Side-chain swaps in a minibinder against an OmpA family protein

The target, an OmpA family protein from Gammaproteobacteria: MFCGFPNKTLPLAGAMALLLSGCSMTDKNQPPPPAPEPVAAPTPPPPSYVIKDVNFDFDKATLKPMASQVLDGVASELQQQPGVPYEVGGHTDSIGSTRYNQDLSERRAGTVRDYLVGRGVSGSQLSTRGYGESMPVASNKTAEGRAENRRVEIRPVK

The starting binder, 80 residues long: QSAAEKYAEELLAKLEKAKTVEELIAIIEAQGKYKYVAEQLKKVVKQLAELYGSEDNAAQIVEELKDYKEVIYYMYNQDQ

Folding the sequences together gives this model.
């Protein structure tokens, strides 16, 4: 277990070993700097999320365990950004009629939104929209591309 | 288990027995009292068959149909 270190003592091979220890401020000659006063770093844009393989039961908003795990993480992050509105956008592949895909995409978005609200996300932070088949991210000509298009995107609004 | 879920599982089990696209369509058309299911799922099977090419790919189509359980639930509920 290394607390970091000076790399000026060893040549290249030894320096590589010292990089693993990343020792910090063990040098007592250096007072701790004052609490950093960063110039306001650029605020990174709010993240977006893509949820694939969301399956639900029309009678219940039941999700597969992997989808629930991902959505629990999203819910936690959204609660840390309560002033940032998000849209839950539902998407389909191109199979079936356009009207059906619109309706399905709206229901898919609603199920994900309801799950997030059940996990403590404020309902006022979330809106829903069904995009039907209109916004593909992969080819609808292959089974793999169709699976990629069957998704929910959770994106910041404006 | 909901009625729509039970229906979809039973229908998919019947479809898994088909060896050809024509057999898939015959099973779907036999859903007589579920007219919306019959019409819409037949369209889905025909679209997938075109995308898989000229060979009969009934097993591949059925495997992909398992990803469309939401579709079958929706179609079933339209017949209620």
């Amino acid at each position: 277990m290394f607390c970091g270190f000076p790399n000026k003592t060893l040549p290249l091979a030894g320096a590589m070993a010292l990089l693993l220890s990343g020792c910090s401020m063990t040098d007592k000659n250096q007072p701790p700097p004052p609490a950093p006063e960063p110039v306001a770093a650029p605020t990174p844009p709010p993240p977006s999320y893509v949820i694939k393989d969301v399956n639900f039961d029309f009678d219940k908003a039941t999700l597969k365990p992997m989808a629930s795990q991902v959505l629990d993480g999203v819910a936690s992050e959204l609660q840390q950004q309560p002033g940032v509105p998000y849209e839950v956008g539902g998407h389909t592949d191109s199979i079936g009629s356009t009207r059906y895909n619109q309706d399905l995409s709206e229901r898919r978005a609603g199920t994900v939104r309801d799950y997030l609200v059940g996990r403590g996300v404020s309902g006022s932070q979330l809106s829903t929209r069904g995009y039907g088949e209109s916004m593909p991210v992969a080819s609808n000509k292959t089974a793999e591309g169709r699976a990629e298009n069957r998704r929910v995107e959770i994106r910041p609004v404006k | 288990q909901s009625a729509a879920e039970k229906y979809a599982e039973e229908l998919l089990a019947k479809l898994e027995k088909a060896k050809t696209v024509e057999e898939l369509i015959a099973i779907i058309e036999a859903q007589g009292k579920y007219k919306y299911v019959a019409e819409q799922l037949k369209k889905v099977v025909k679209q997938l068959a075109e995308l898989y090419g000229s060979e009969d790919n009934a097993a591949q189509i059925v495997e992909e149909l398992k990803d469309y359980k939401e579709v079958i639930y929706y179609m079933y509920n339209q017949d209620q």

The target site combines helical residues, including Y100, D103, L104, R107, R108, A143 and R146, with loop residues, including V54 to K60, D93 to S97, K141 and R150. The binder faces it mainly with helices 3 and 4. All structures and outcomes here are computed, and none has been tested by experiment. Each variant makes its swaps in the incumbent, the best binder so far, and is compared with it.

1. Problem: Binder E64, on helix 4, touches target A143 and forms a salt bridge with R146. If I introduce E64A, does predicted binding go down? Solution: Yes, it drops. Alanine only grazes R146. Binder Y52 and Y68 gain hydrogen bonds to that arginine, but Y68 loses target R150, so the tyrosines seem a poor substitute for the charge pair.

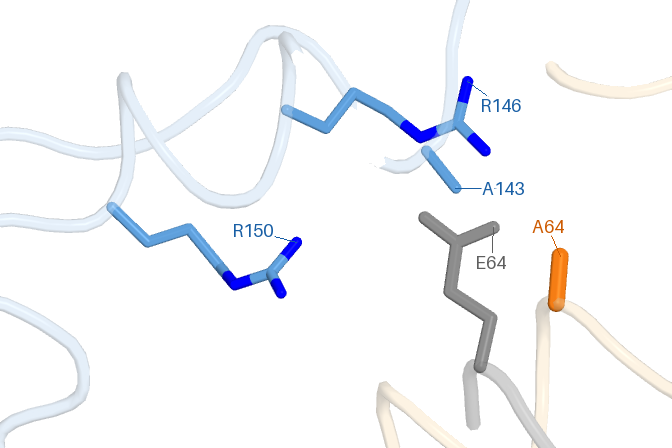
E64A near target A143, R146 and R150, with the old side chain gray, the new one orange and target residues blue. The close-ups each come from a single predicted structure, whose polar contacts are dashed; the description keeps to bonds found in a majority of the models.

2. Problem: Binder Y68, on helix 4, hydrogen-bonds to target D93 and R150 and rests against I95. Determine whether Y68W retains, exceeds or falls short of the incumbent's predicted binding. Solution: It falls far short, with no reliable placement on the target. Tryptophan is bulkier and lacks the hydroxyl, which can both donate and accept hydrogen bonds, so it probably fits this polar spot badly.

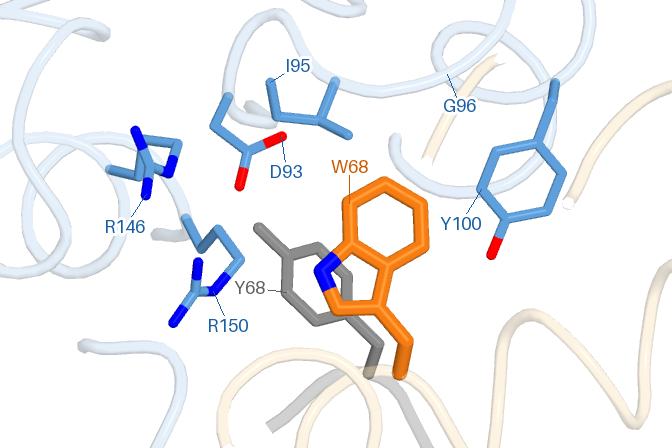
Y68W with target D93, I95 and R150.

3. Problem: On binder helix 4, E64 pairs with target R146, E70 touches F56 and pairs with R108, and Q78 grazes R107. If E64D, E70Q and Q78D were made together, would the modelled grip loosen? Solution: Yes, it would. D64 keeps its salt bridge but loses A143, Q70 lies against target K60 and L104 without a salt bridge, and D78 makes no lasting contact. Binder Y68 also loses R150. These lost polar links may explain the drop, though no swap can be singled out.

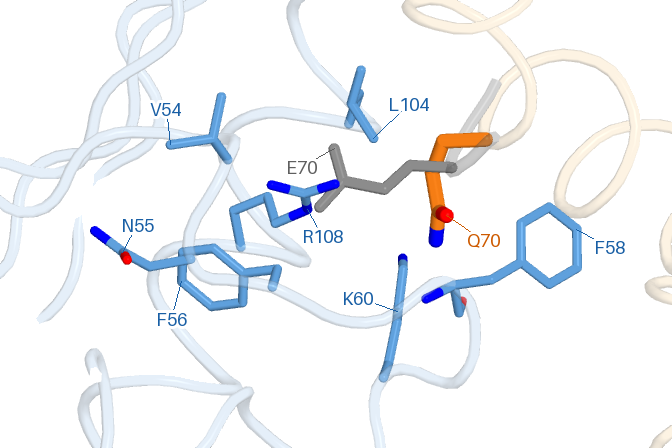
E70Q with target F56, K60, L104 and R108.

4. Problem: Binder E64 sits against target A143 and R146. Tell me what E64L does to predicted affinity. Solution: It lowers it sharply, and the binder finds no dependable position. Leucine offers the arginine no charge partner, and its branched bulk may be harder to accommodate than alanine.

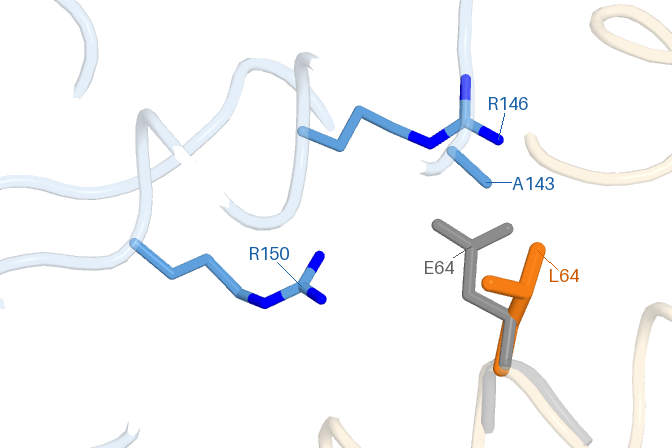
E64L, laid onto the earlier design's pose, with target A143, R146 and R150.

5. Problem: Binder E5, on helix 1, lies near the like-charged target D57, Y68 bonds to D93 and R150, and N77, on helix 4, brushes F58. Might E5H, Y68L and N77G together be expected to bind more poorly? Solution: Yes, much poorer binding is expected, and the docking is uncertain. Leucine cannot make the tyrosine's hydrogen bonds, a plausible cause, but the other swaps may contribute.

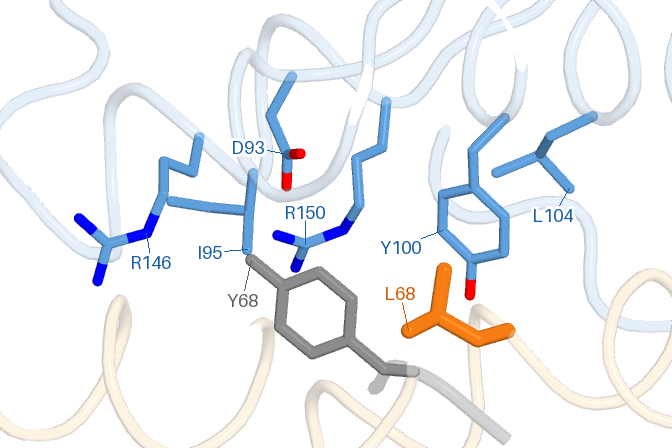
Y68L with target D93, I95 and R150.

6. Problem: On binder helix 3, L48 touches target I95, L51 touches K141, and Y52 skims A143 and R146. If I introduce L48R, L51I and Y52K, does predicted binding go down? Solution: Yes, steeply, leaving no trustworthy arrangement. New positive charges near target K141 and R146 may be repelled, and arginine is an unlikely partner for the greasy I95.

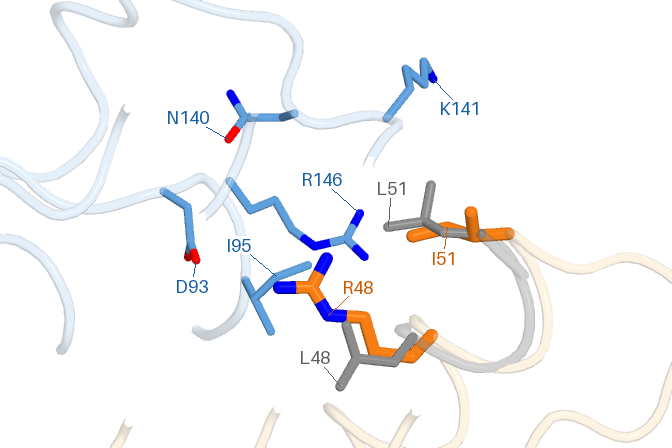
L48R and L51I, laid onto the earlier design's pose, with target I95, K141 and R146.

7. Problem: Binder Y74, on helix 4, lies against target F58, Y100, D103 and R107 and hydrogen-bonds to D103. Determine whether Y74F retains, exceeds or falls short of the incumbent's predicted binding. Solution: It roughly retains it, and the incumbent stays. Phenylalanine gives up the hydrogen bond and F58 but keeps the rest and adds L104, suggesting that the ring matters more than the hydroxyl here.

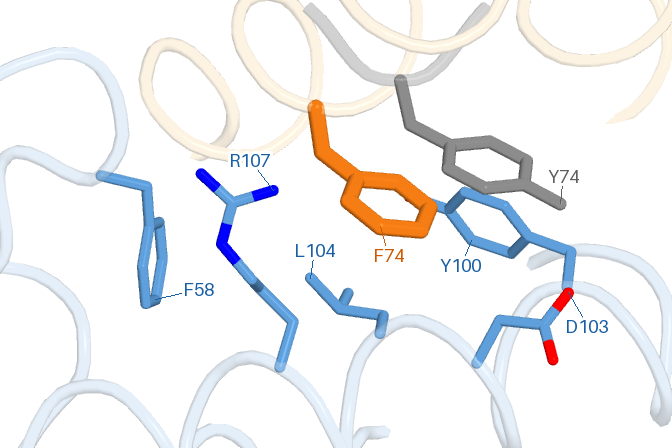
Y74F with target F58, Y100, D103, L104 and R107.

8. Problem: Binder V44, on helix 3, touches target I95. If V44W were made, would the modelled grip loosen? Solution: No, it would stay about the same, so the swap is not kept. Tryptophan touches I95 and also reaches G96 and Y100, while binder Y74 loses its packing against D103. There seems to be room for bulk, but little reward.

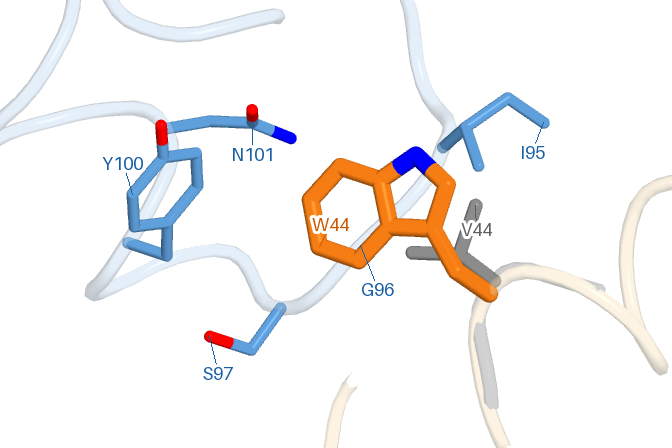
V44W with target I95, G96 and Y100.

9. Problem: Binder S2, in a loop, grazes target D57, L51 touches K141, and Y68 bonds to D93 and R150. Tell me what S2R, L51W and Y68W together do to predicted affinity. Solution: They lower it greatly, and no convincing complex emerges. Y68W does this alone, so it could account for the result, and the other swaps fail to rescue it.

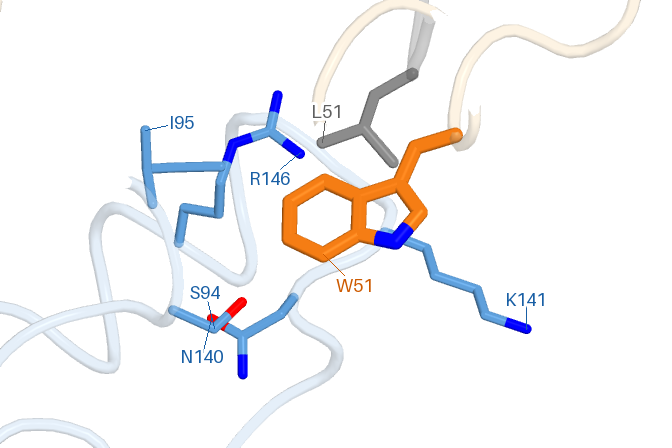
L51W with target I95, K141 and R146.

10. Problem: Binder V71, on helix 4, touches target Y100. Might V71F be expected to bind more poorly? Solution: No, it should bind better, and it becomes the incumbent. F71 still meets Y100, while binder Y74 loses its packing against D103. An aromatic ring may cover the target's tyrosine more fully than valine, though the contacts alone do not explain the gain.

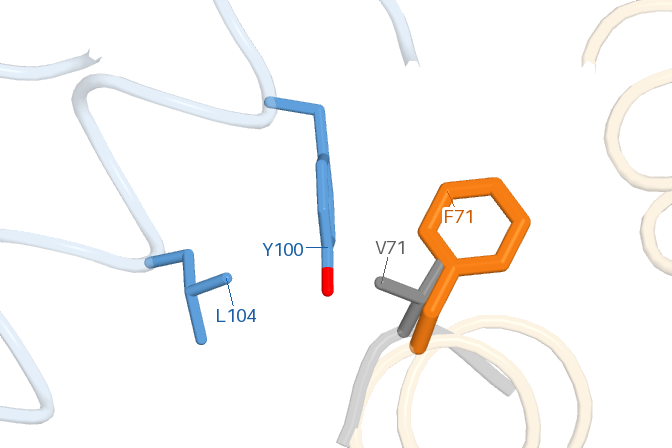
V71F with target Y100 and L104.

11. Problem: On helix 4 of the new incumbent, D67 pairs with target R150, Y68 bonds to D93 and R150, and E70 touches L104 and pairs with R107 and R108. If I introduce D67E, Y68H and E70D, does predicted binding go down? Solution: Yes, it drops. E67 keeps R150 but nears the like-charged target D53. H68 holds D93 and I95 but loses R150. D70 keeps R107, loses R108 and hydrogen-bonds to Y100. Weaker links to the arginines may be responsible, but the swaps cannot be separated.

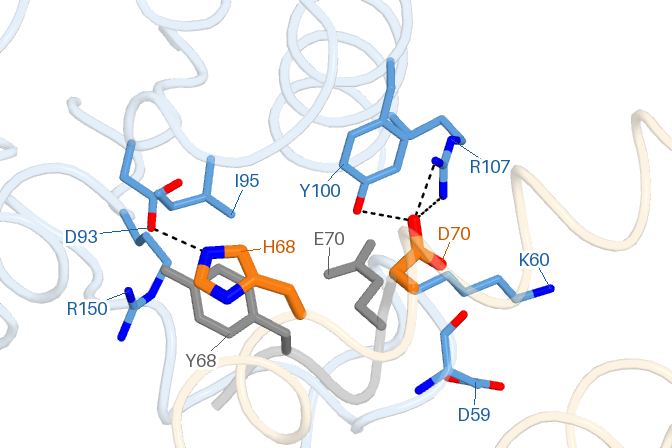
E70D and Y68H with target D93, I95, Y100, R107 and R150.

12. Problem: Binder V44 and L48 both touch target I95, and E64 meets A143 and R146. Determine whether V44T, L48F and E64M together retain, exceed or fall short of the incumbent's predicted binding. Solution: They fall far short. The binder shifts, F48 stays on I95, T44 only skims I95 and G96, and M64 just brushes R146. Binder D67 and Y68 lose their bonds to R150, and Q47 its bond to the target G96 backbone. Losing the acid at 64 is a likely contributor, given the earlier single swaps.

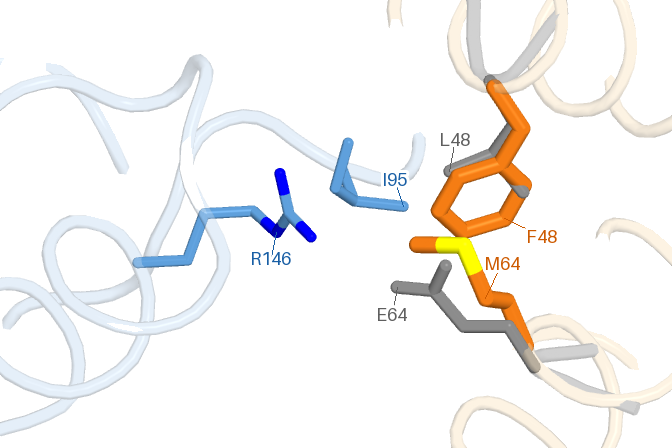
E64M and L48F, with the old binder laid onto the new pose, near target I95 and R146.

13. Problem: Binder E5 sits near target D57, another acid. If E5D were made, would the modelled grip loosen? Solution: No, it would hold about steady, and the incumbent stays. The shorter side chain leaves D57 and grazes D59, while binder M75 gains contact with target Y100. Trading one acidic neighbour for another seems to matter little.

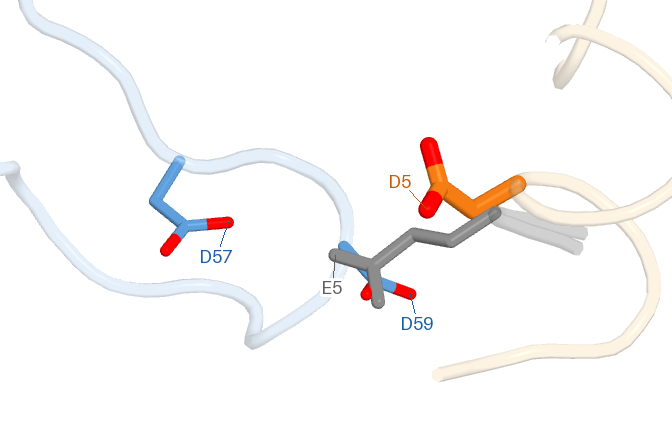
E5D with target D57 and D59.

14. Problem: Binder E70 touches target L104 and pairs with R107 and R108. Tell me what E70R does to predicted affinity. Solution: It lowers it. The arginine lies against target F56 and F58 and hydrogen-bonds to the F56 backbone. Those contacts apparently cannot repay the salt bridges lost by reversing the charge.

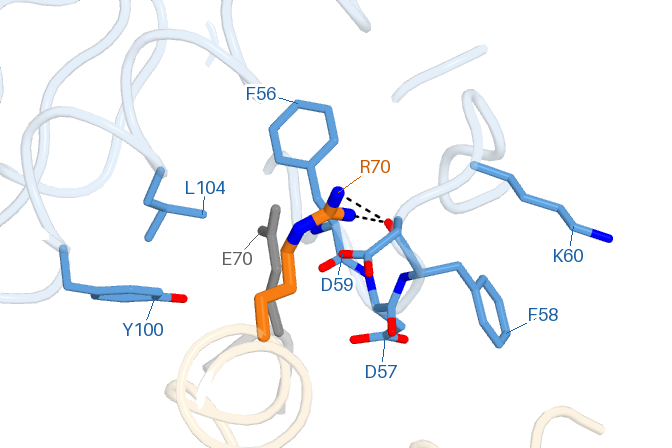
E70R with target F56, F58 and L104.

15. Problem: Binder E64 still touches target A143 and pairs with R146. Might E64Y be expected to bind more poorly? Solution: Yes, far poorer binding is expected, with no settled placement. As with leucine, a bulky uncharged side chain probably both forfeits the salt bridge and crowds the site.

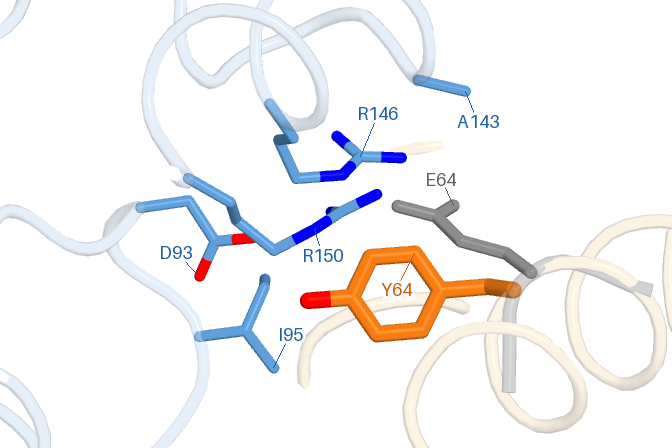
E64Y, laid onto the earlier design's pose, with target A143, R146 and R150.

16. Problem: Binder V37, on helix 3, has no persistent contact with the target. If I introduce V37L, does predicted binding go down? Solution: No, it goes up, and this variant becomes the incumbent. L37 also stays clear of the target, while binder M75 gains contact with Y100. That contact also appears with E5D, without benefit, so the gain is unexplained and may reflect packing within the binder.

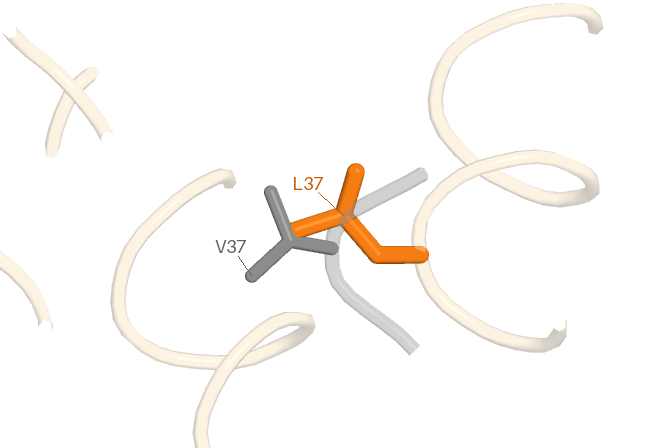
V37L, with no target residue close enough to be drawn.

17. Problem: Binder K33, in a loop, stays off the target, while on helix 4, E70 touches target L104 and pairs with R108, and M75 touches Y100. Determine whether K33D, E70D and M75G together retain, exceed or fall short of the incumbent's predicted binding. Solution: They far exceed it, and all are kept. D33 remains off the target. D70 keeps R108, touches N55 and F58, and makes a backbone hydrogen bond to N55, while the G75 backbone bonds to Y100. Binder Y36 now reaches Y100, and binder S2 and Q40 hydrogen-bond to target D57 and S97, respectively. Smaller side chains may let the surfaces close together, but no swap is isolated, and E70D also belongs to the less favored variant 11.

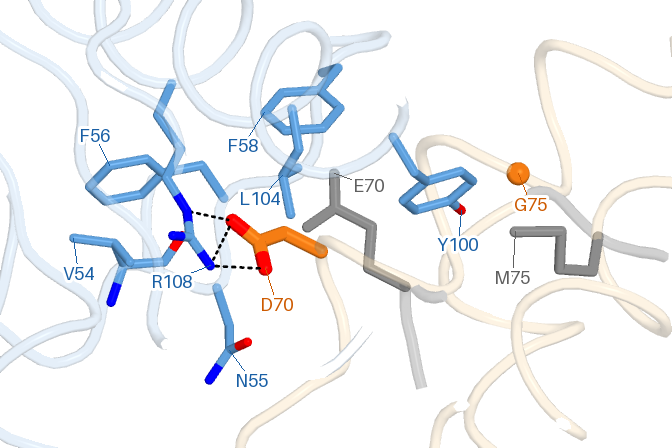
E70D and M75G with target N55, F58, Y100 and R108.

The best design overall carries K33D, V37L, E70D, M75G and V71F. It has a confidently modelled interface and is predicted to bind far better than the start.

Its sequence: QSAAEKYAEELLAKLEKAKTVEELIAIIEAQGDYKYLAEQLKKVVKQLAELYGSEDNAAQIVEELKDYKDFIYYGYNQDQ

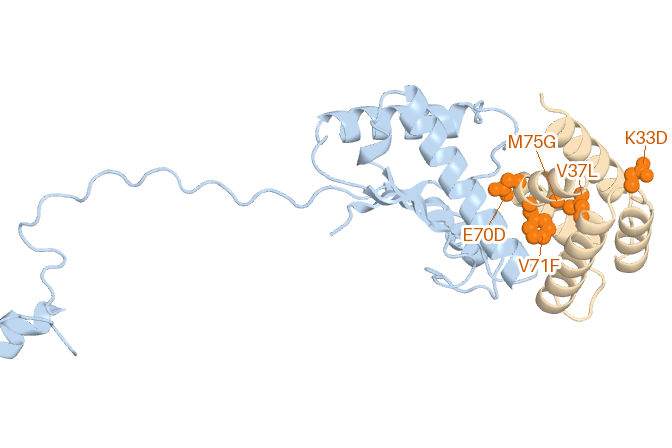
The whole final complex, with the target pale blue, the binder pale orange and side chains that differ from the start as orange spheres.

What does this target want from a binder? The predictions favor acids facing its arginines: glutamate at binder position 64 for R146 and R150, aspartate at 67 for R150, and an acid at 70 for R108. They favor tyrosine at 68, linking target D93 and R150, and aromatic rings at 71 and 74 against target Y100, with the hydroxyl at 74 dispensable. Target I95 is covered by nonpolar side chains at 44 and 48, and position 44 tolerates extra bulk. Leucine at 37 is favored without touching the target, while D33, D70 and G75 are supported only as a set. The predictions argue against uncharged replacements at 64, especially bulky ones, against replacing Y68, and against arginine at 70. Less certainly, they warn against adding positive charge to helix 3 near target K141 and R146.